Side-chain replacements in a minibinder against a Lachnospiraceae MBL fold metallo-hydrolase

The site on this MBL fold metallo-hydrolase from Lachnospiraceae mixes aromatic and aliphatic side chains with hydroxyl groups, backbone polar atoms and charges. A binder must cover the nonpolar surface without stranding polar groups that would otherwise bond to water. All structures and binding outcomes described here were computed, and none was measured in an experiment.

Target sequence: MNLEIKQFTWDVVDSNSWLVVEDGHGLLVDAVDSQDLFDTIAVLKDLIVIVTHCHFDHIVGLNKIRELRSDVKAISTEKCSEYLGNVHRNMSAIATTFVSFYDGEVKRNVKIEPFTCEKADDTFDVIKEFEWYGHKVVLEAVYGHGDDGLLVILDNEYLFSGDTLLGIPTVTSFPRGSTKRFWAEDVPRLRKLSKSARTVYPGHGSPGEIADMLGKIIKGRV

Starting binder, 92 residues: DKERKELLIDAGRYRIEQLEYEIRKLAKSLSKEDKKTVEETMEFLRKQFDKLVKEYRKSGENSDEAFVRAARRIIRAFRVLEEEVKEKKEKQ

Here is the predicted structure of the unmutated complex.
Amino acid sequence: MNLEIKQFTWDVVDSNSWLVVEDGHGLLVDAVDSQDLFDTIAVLKDLIVIVTHCHFDHIVGLNKIRELRSDVKAISTEKCSEYLGNVHRNMSAIATTFVSFYDGEVKRNVKIEPFTCEKADDTFDVIKEFEWYGHKVVLEAVYGHGDDGLLVILDNEYLFSGDTLLGIPTVTSFPRGSTKRFWAEDVPRLRKLSKSARTVYPGHGSPGEIADMLGKIIKGRV
Amino acid sequence: DKERKELLIDAGRYRIEQLEYEIRKLAKSLSKEDKKTVEETMEFLRKQFDKLVKEYRKSGENSDEAFVRAARRIIRAFRVLEEEVKEKKEKQ
Repeated sequence: MNLEIKQFTWDVVDSNSWLVVEDGHGLLVDAVDSQDLFDTIAVLKDLIVIVTHCHFDHIVGLNKIRELRSDVKAISTEKCSEYLGNVHRNMSAIATTFVSFYDGEVKRNVKIEPFTCEKADDTFDVIKEFEWYGHKVVLEAVYGHGDDGLLVILDNEYLFSGDTLLGIPTVTSFPRGSTKRFWAEDVPRLRKLSKSARTVYPGHGSPGEIADMLGKIIKGRV
Repeated sequence: DKERKELLIDAGRYRIEQLEYEIRKLAKSLSKEDKKTVEETMEFLRKQFDKLVKEYRKSGENSDEAFVRAARRIIRAFRVLEEEVKEKKEKQ
């Protein structure tokens, strides 16, 4: 087995896609708009896309990926799947405002038109487990950053966290986010995962250790 | 020092309130769903300003430039929202 994990970034707000490759088979976590990503996935034997949540910056490349590969299987939570086609829920309706806020002064001229994506091909409510070319994949729902989120746990070791666990404090104040559920539900789940999973591949920023990132969030609560 | 900080905070708040008023005026003709999204977005940006104010009030003497810079980012986001609302209104 020769597992590779590759980072691709949409440079507008530095959102990530993480591509796991095993023997030419692809498992992609989130769908950014990156030509390097599109070139890389074009030669894979097959492709599963897992959408961690519906926010525009994590799905901005999904329509292009489906155009490039008719065999793509997209997986998300049931709520995320419903939100993909809703410009208000995926936040693309006013994406330029959010890009302006997070981009700072350097990239203020970027304009994002509202967009929708097709529903996921497969969905789950709370937990989904499956085997992928000899690897164990567990998808678990989370609720703090948005009510539609998921975590991807690969081989009980690698965590693809979307925007639930980052190198910076988690934003829970967006519409459909919940600070209460983040602390009551997501943080305890992450604490349990920290006992076995080591490396976090976040929706923004560089990989890190779950204990370090989670520790910063817990310490900064007060 | 506290009087100076409060003057800067009030200037930022006043500018934000002006923008909120103009955005709501423009948004009157939008769909119910679009109006709700605009209001939710303004609430998010206002919360960022409130957080910035709390941090500024606690900060030391040399924090004015950082506050002004951060407040300008928030105000710019409101102005971009205003332009997006104008575009939506024109497309109806």

The binder met the target through its second and third helices. Each round was compared with the working design, the best found up to that point.

Round 1 tested R76N in the third helix, where the arginine hydrogen-bonded to target S100 but lay near the like charge of target R108. Predicted binding was improved, and N76 was carried forward. The asparagine made no lasting contact with the target, suggesting that relief from repulsion outweighed the lost hydrogen bond.

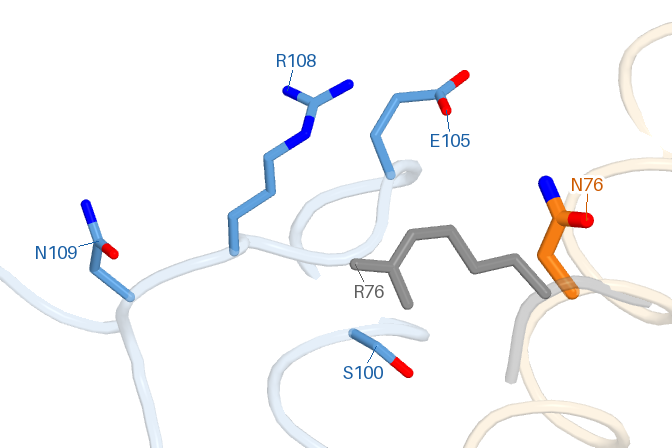
Close-up of R76N with the old side chain in gray, the new one in orange, and target residues S100, E105, R108 and N109 in blue. These views use one predicted model apiece and draw its polar contacts as dashes; only those that persist from model to model count as bonds in the text.

Round 2 introduced V80T at a third-helix valine that rested against target T96, T97 and S100. Predicted affinity decreased, and the valine stayed. The threonine lost those contacts and the binder shifted. Since the two residues are similar in size, the position probably needed a methyl rather than a hydroxyl, despite its polar neighbors.

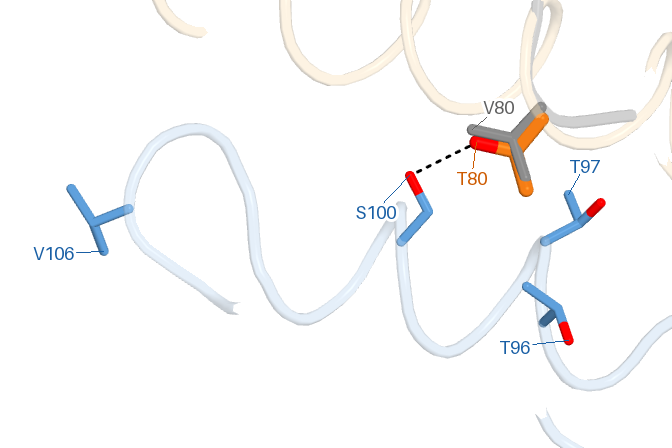
Close-up of V80T with target T96, T97, S100 and V106.

In round 3, E84M replaced a third-helix glutamate that lay against target I94 and T96 and hydrogen-bonded to both the side chain and backbone of T97. The variant was a poorer predicted binder and was set aside. It docked differently, with M84 making no stable target contact. Methionine offers similar length but presumably could not reproduce the carboxylate's hydrogen bonds.

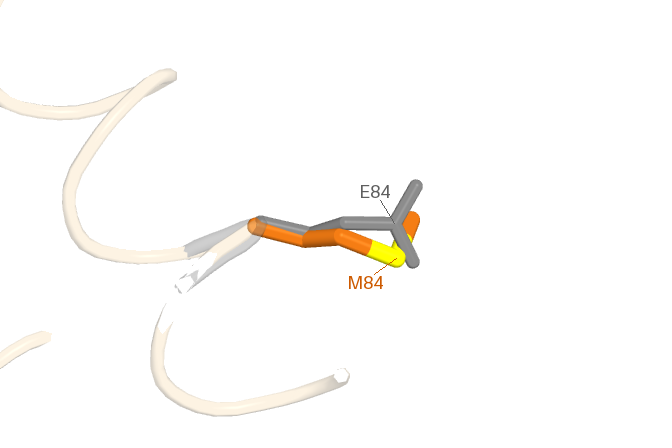
Close-up of E84M, with the previous binder overlaid on the new pose and no target residue near enough to draw.

Round 4 examined D34E in the second helix, where the aspartate now only grazed target H88. The result was a large predicted loss, so D34 remained. The glutamate leaned against H88, but the binder shifted, losing the hydrogen bond from its R73 to the target F101 backbone and the salt bridge from its K91 to target E113. Accommodating the longer side chain may have pulled these distant contacts apart.

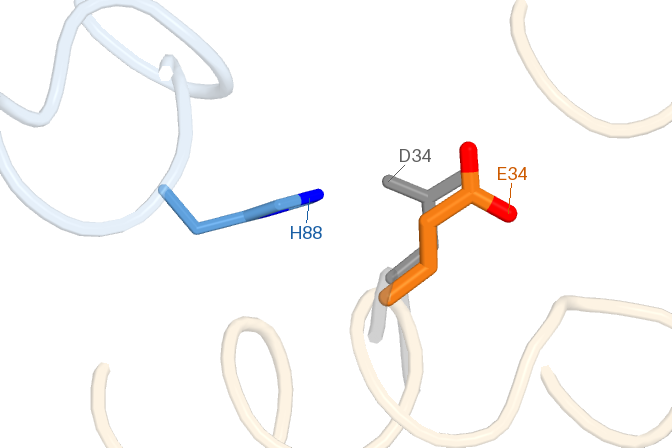
Close-up of D34E with target H88.

Round 5 combined E33K/E84P, removing a second-helix glutamate that touched target H88 and the glutamate bonded to target T97. Predicted binding was essentially unchanged, and the pair was not adopted. The binder took another orientation in which neither new residue held a target contact. The contacts do not explain why this arrangement fared as well.

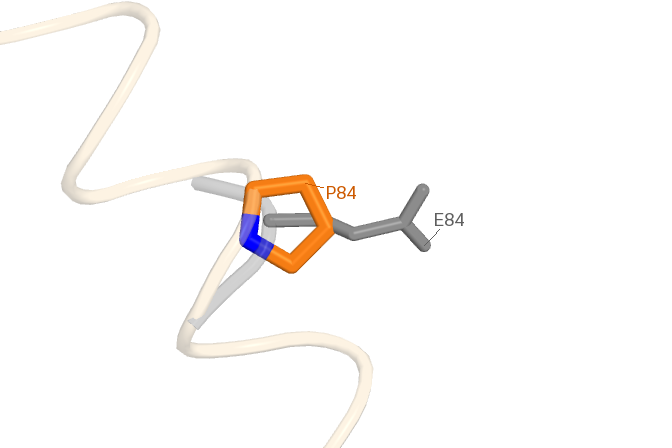
Close-up of E84P, with the previous binder overlaid on the new pose and no target residue near enough to draw.

In round 6, I74P replaced a third-helix isoleucine that brushed target F101. Predicted affinity stayed about level, and I74 was retained. The proline settled against F101, and binder R73 gained a hydrogen bond to the target Y102 backbone. Proline's tendency to strain a helix may have offset these additions.

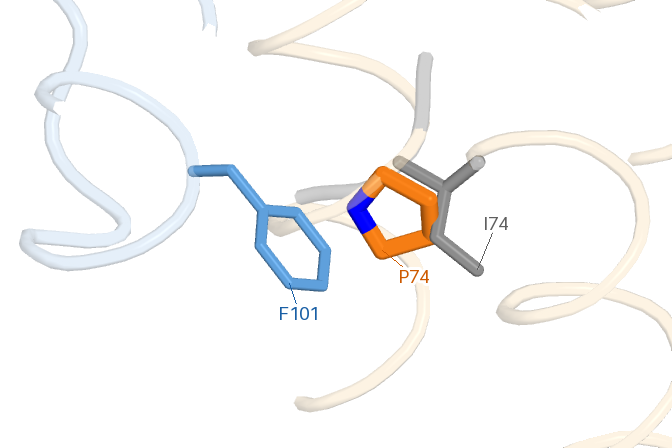
Close-up of I74P with target F101.

Round 7 tested L81F in the third helix. The leucine contacted target I94 and T97 and made a backbone hydrogen bond with T97. The replacement was predicted to impair binding severely and was discarded. No reliable binding arrangement emerged, so the cause is uncertain, although the rigid ring may have been too bulky for this space.

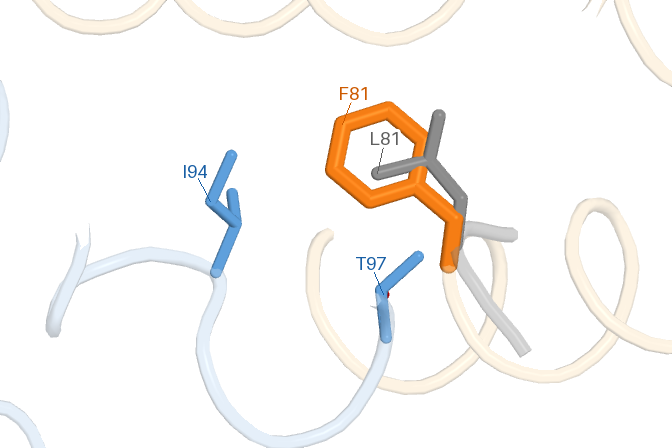
Close-up of L81F with target I94 and T97.

Round 8 returned to the glutamate bonded to target T97, with E84Q. Predicted binding was reduced, and the working design stood. The binder again docked differently, leaving Q84 without a persistent contact. Glutamine keeps the shape of glutamate, so the original pose probably relied on the charge or on the paired acceptor oxygens.

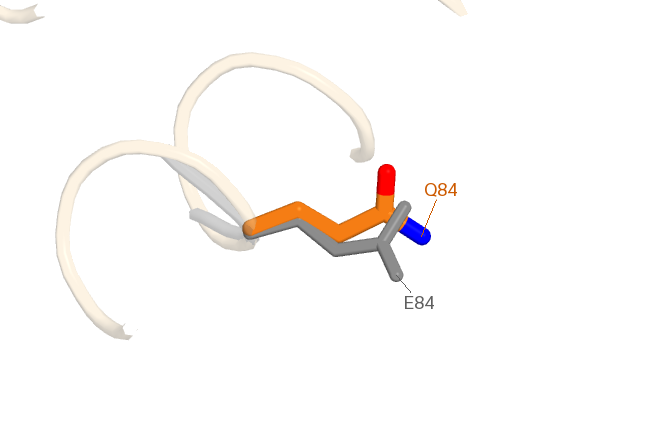
Close-up of E84Q, with the previous binder overlaid on the new pose and no target residue near enough to draw.

In round 9, L45F replaced a second-helix leucine that touched only target F101. This gave a large predicted gain, and F45 joined the working design. The ring reached target T97 and F98 as well as F101. Binder I74 also closed onto F101, while binder F44 lost touch with it. The larger side chain likely filled spare room beside the target's phenylalanines, burying more nonpolar surface.

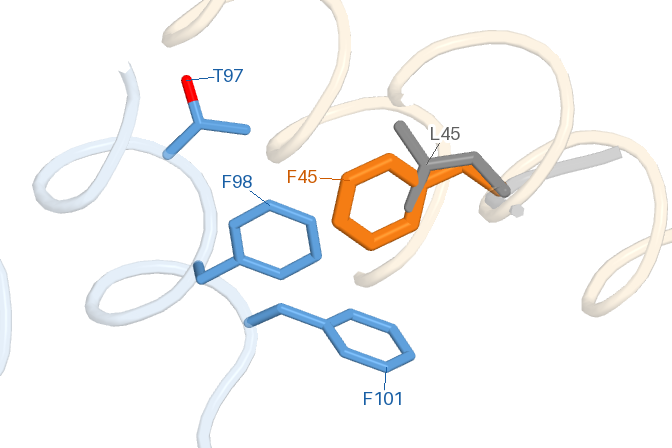
Close-up of L45F with target T97, F98 and F101.

Round 10 combined L7A/D34N/Q48E. L7, in the first helix, had no regular target contact, while in the second helix D34 skimmed target H88 and Q48 lay against target F101. Predicted affinity increased, and all three were kept. A7 remained outside the interface, N34 sat against H88, and E48 only lightly touched F101 and target S173. Unlike glutamate, asparagine may have suited position 34 by preserving its length, but no replacement could be credited individually.

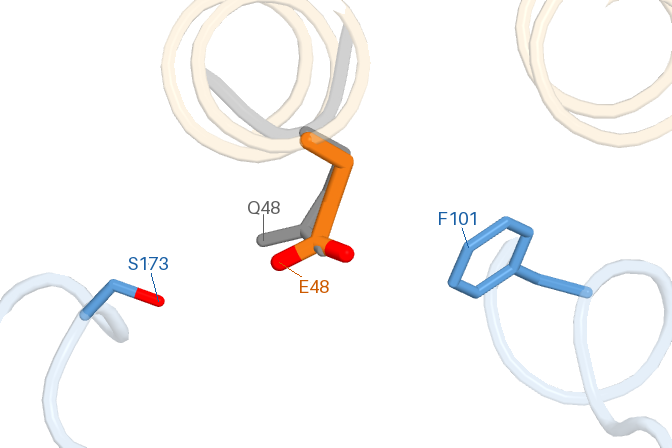
Close-up of Q48E with target F101 and S173.

Round 11 paired R73Y/E84S in the third helix. R73 hydrogen-bonded to the target F101 backbone and contacted F101 and D103, while E84 now bonded to both target threonines, T96 and T97. Predicted binding was sharply reduced, and both original residues stayed. The binder adopted another pose, with neither newcomer engaging the target. Losing polar anchors at separate points along the helix was a plausible cause, though their shares were unresolved.

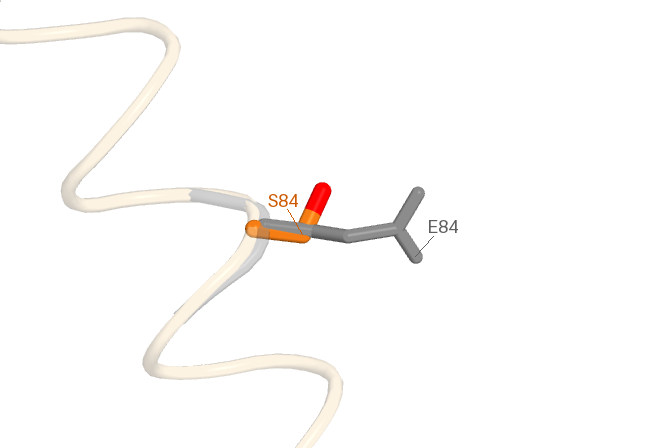
Close-up of E84S, with the previous binder overlaid on the new pose and no target residue near enough to draw.

Round 12 introduced F44V/A77G. In the second helix, F44 spanned target F98, S173 and F174, and in the third, A77 sat against target F101. The variant was a much poorer predicted binder and was dropped. V44 retained only F174, and G77 made marginal contact with target T97, S100 and F101. Both replacements removed nonpolar volume, and glycine may also have loosened the helix.

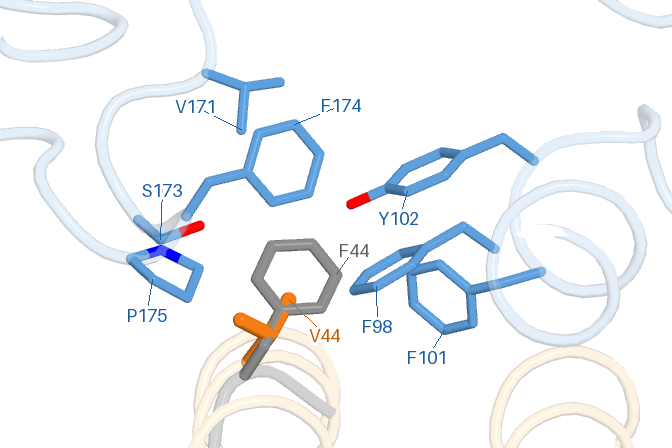
Close-up of F44V with target F98, F101, Y102, V171, S173, F174 and P175.

In round 13, E33K/R73N/E84K replaced the residues contacting target H88, the F101 backbone and the T96 and T97 pair, respectively. Predicted affinity decreased steeply, leaving the working design as it was. The binder docked elsewhere or at another angle, and none of the new residues kept a target contact. As in round 11, the joint removal of R73 and E84 may have been responsible.

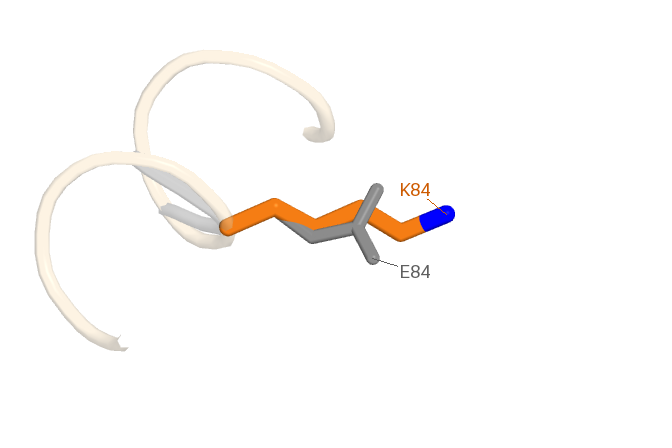
Close-up of E84K, with the previous binder overlaid on the new pose and no target residue near enough to draw.

Round 14 tested E40P/R73E, replacing a second-helix glutamate that lay against target P175 and the arginine bonded to the target F101 backbone. A large predicted loss followed, and neither replacement was kept. The pose changed, and both positions lost their contacts. A glutamate side chain cannot donate arginine's hydrogen bond, and proline could have distorted the helix, so either might have contributed.

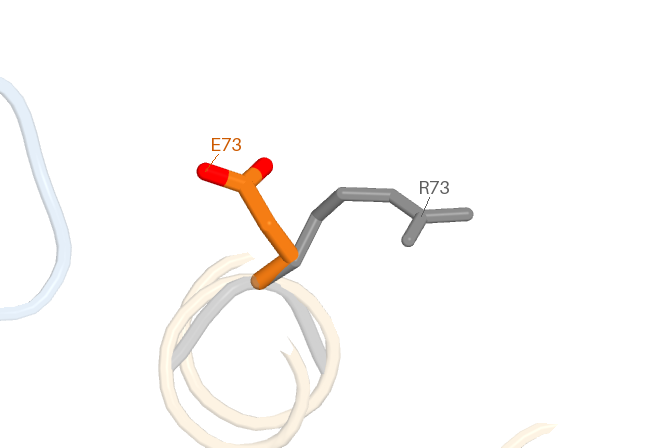
Close-up of R73E, with the previous binder overlaid on the new pose and no target residue near enough to draw.

Round 15 combined K54I/F78L, in the second and third helices respectively, at positions with no consistent target contact. The pair was predicted to improve binding and was adopted. I54 just reached target V222, and L78 stayed out of the interface. Elsewhere, binder E40 gained a salt bridge with target R89, F44 regained target F101, and K47 met target S173. The effect may have been indirect, through a small adjustment of the helices, and could not be assigned to either replacement.

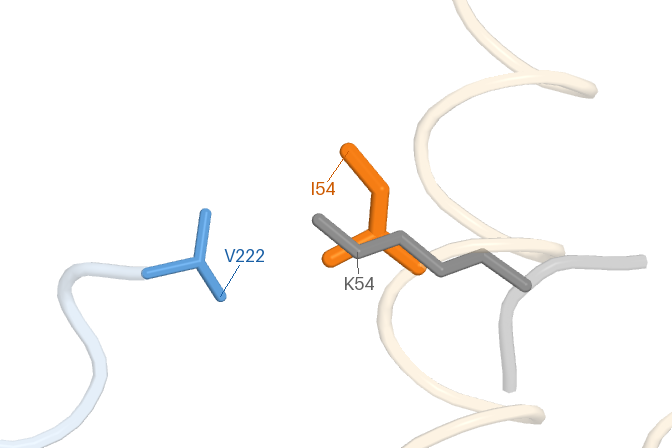
Close-up of K54I with target V222.

The best design overall came from round 15 and carried L7A/D34N/L45F/Q48E/K54I/R76N/F78L. It was a far better predicted binder than the start, and its interface was modelled with confidence.

Final binder: DKERKEALIDAGRYRIEQLEYEIRKLAKSLSKENKKTVEETMEFFRKEFDKLVIEYRKSGENSDEAFVRAARRIINALRVLEEEVKEKKEKQ

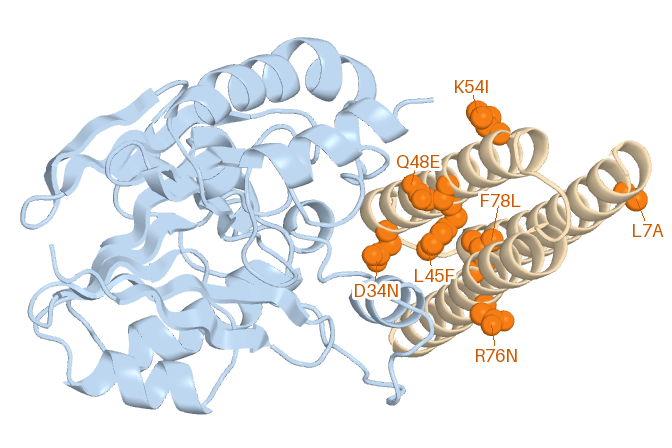
The whole final complex, with the target in pale blue, the binder in pale orange and the side chains that differ from the start as orange spheres.

The predictions favored a nonpolar center fitted to target I94, T97, F98, F101 and F174. Binder position 45 preferred phenylalanine to leucine, whereas position 81 preferred leucine to phenylalanine and position 80 valine to threonine. F44 and A77 were best retained, although they were only tested together.

Around that center, the modelled pose favored glutamate at 84 for target T97 and, on evidence from combined replacements, arginine at 73 for the target F101 backbone. Every replacement of E84 came with a different pose, and only the proline-containing variant escaped a predicted loss. Salt bridges from binder E40, E87 and K91 to target R89, K111 and E113, respectively, lined the edge, though none was tested alone. The predictions favored a short side chain at 34 and a neutral one at 76, and argued against placing positive charge beside target R108, crowding target H88 or thinning the nonpolar center.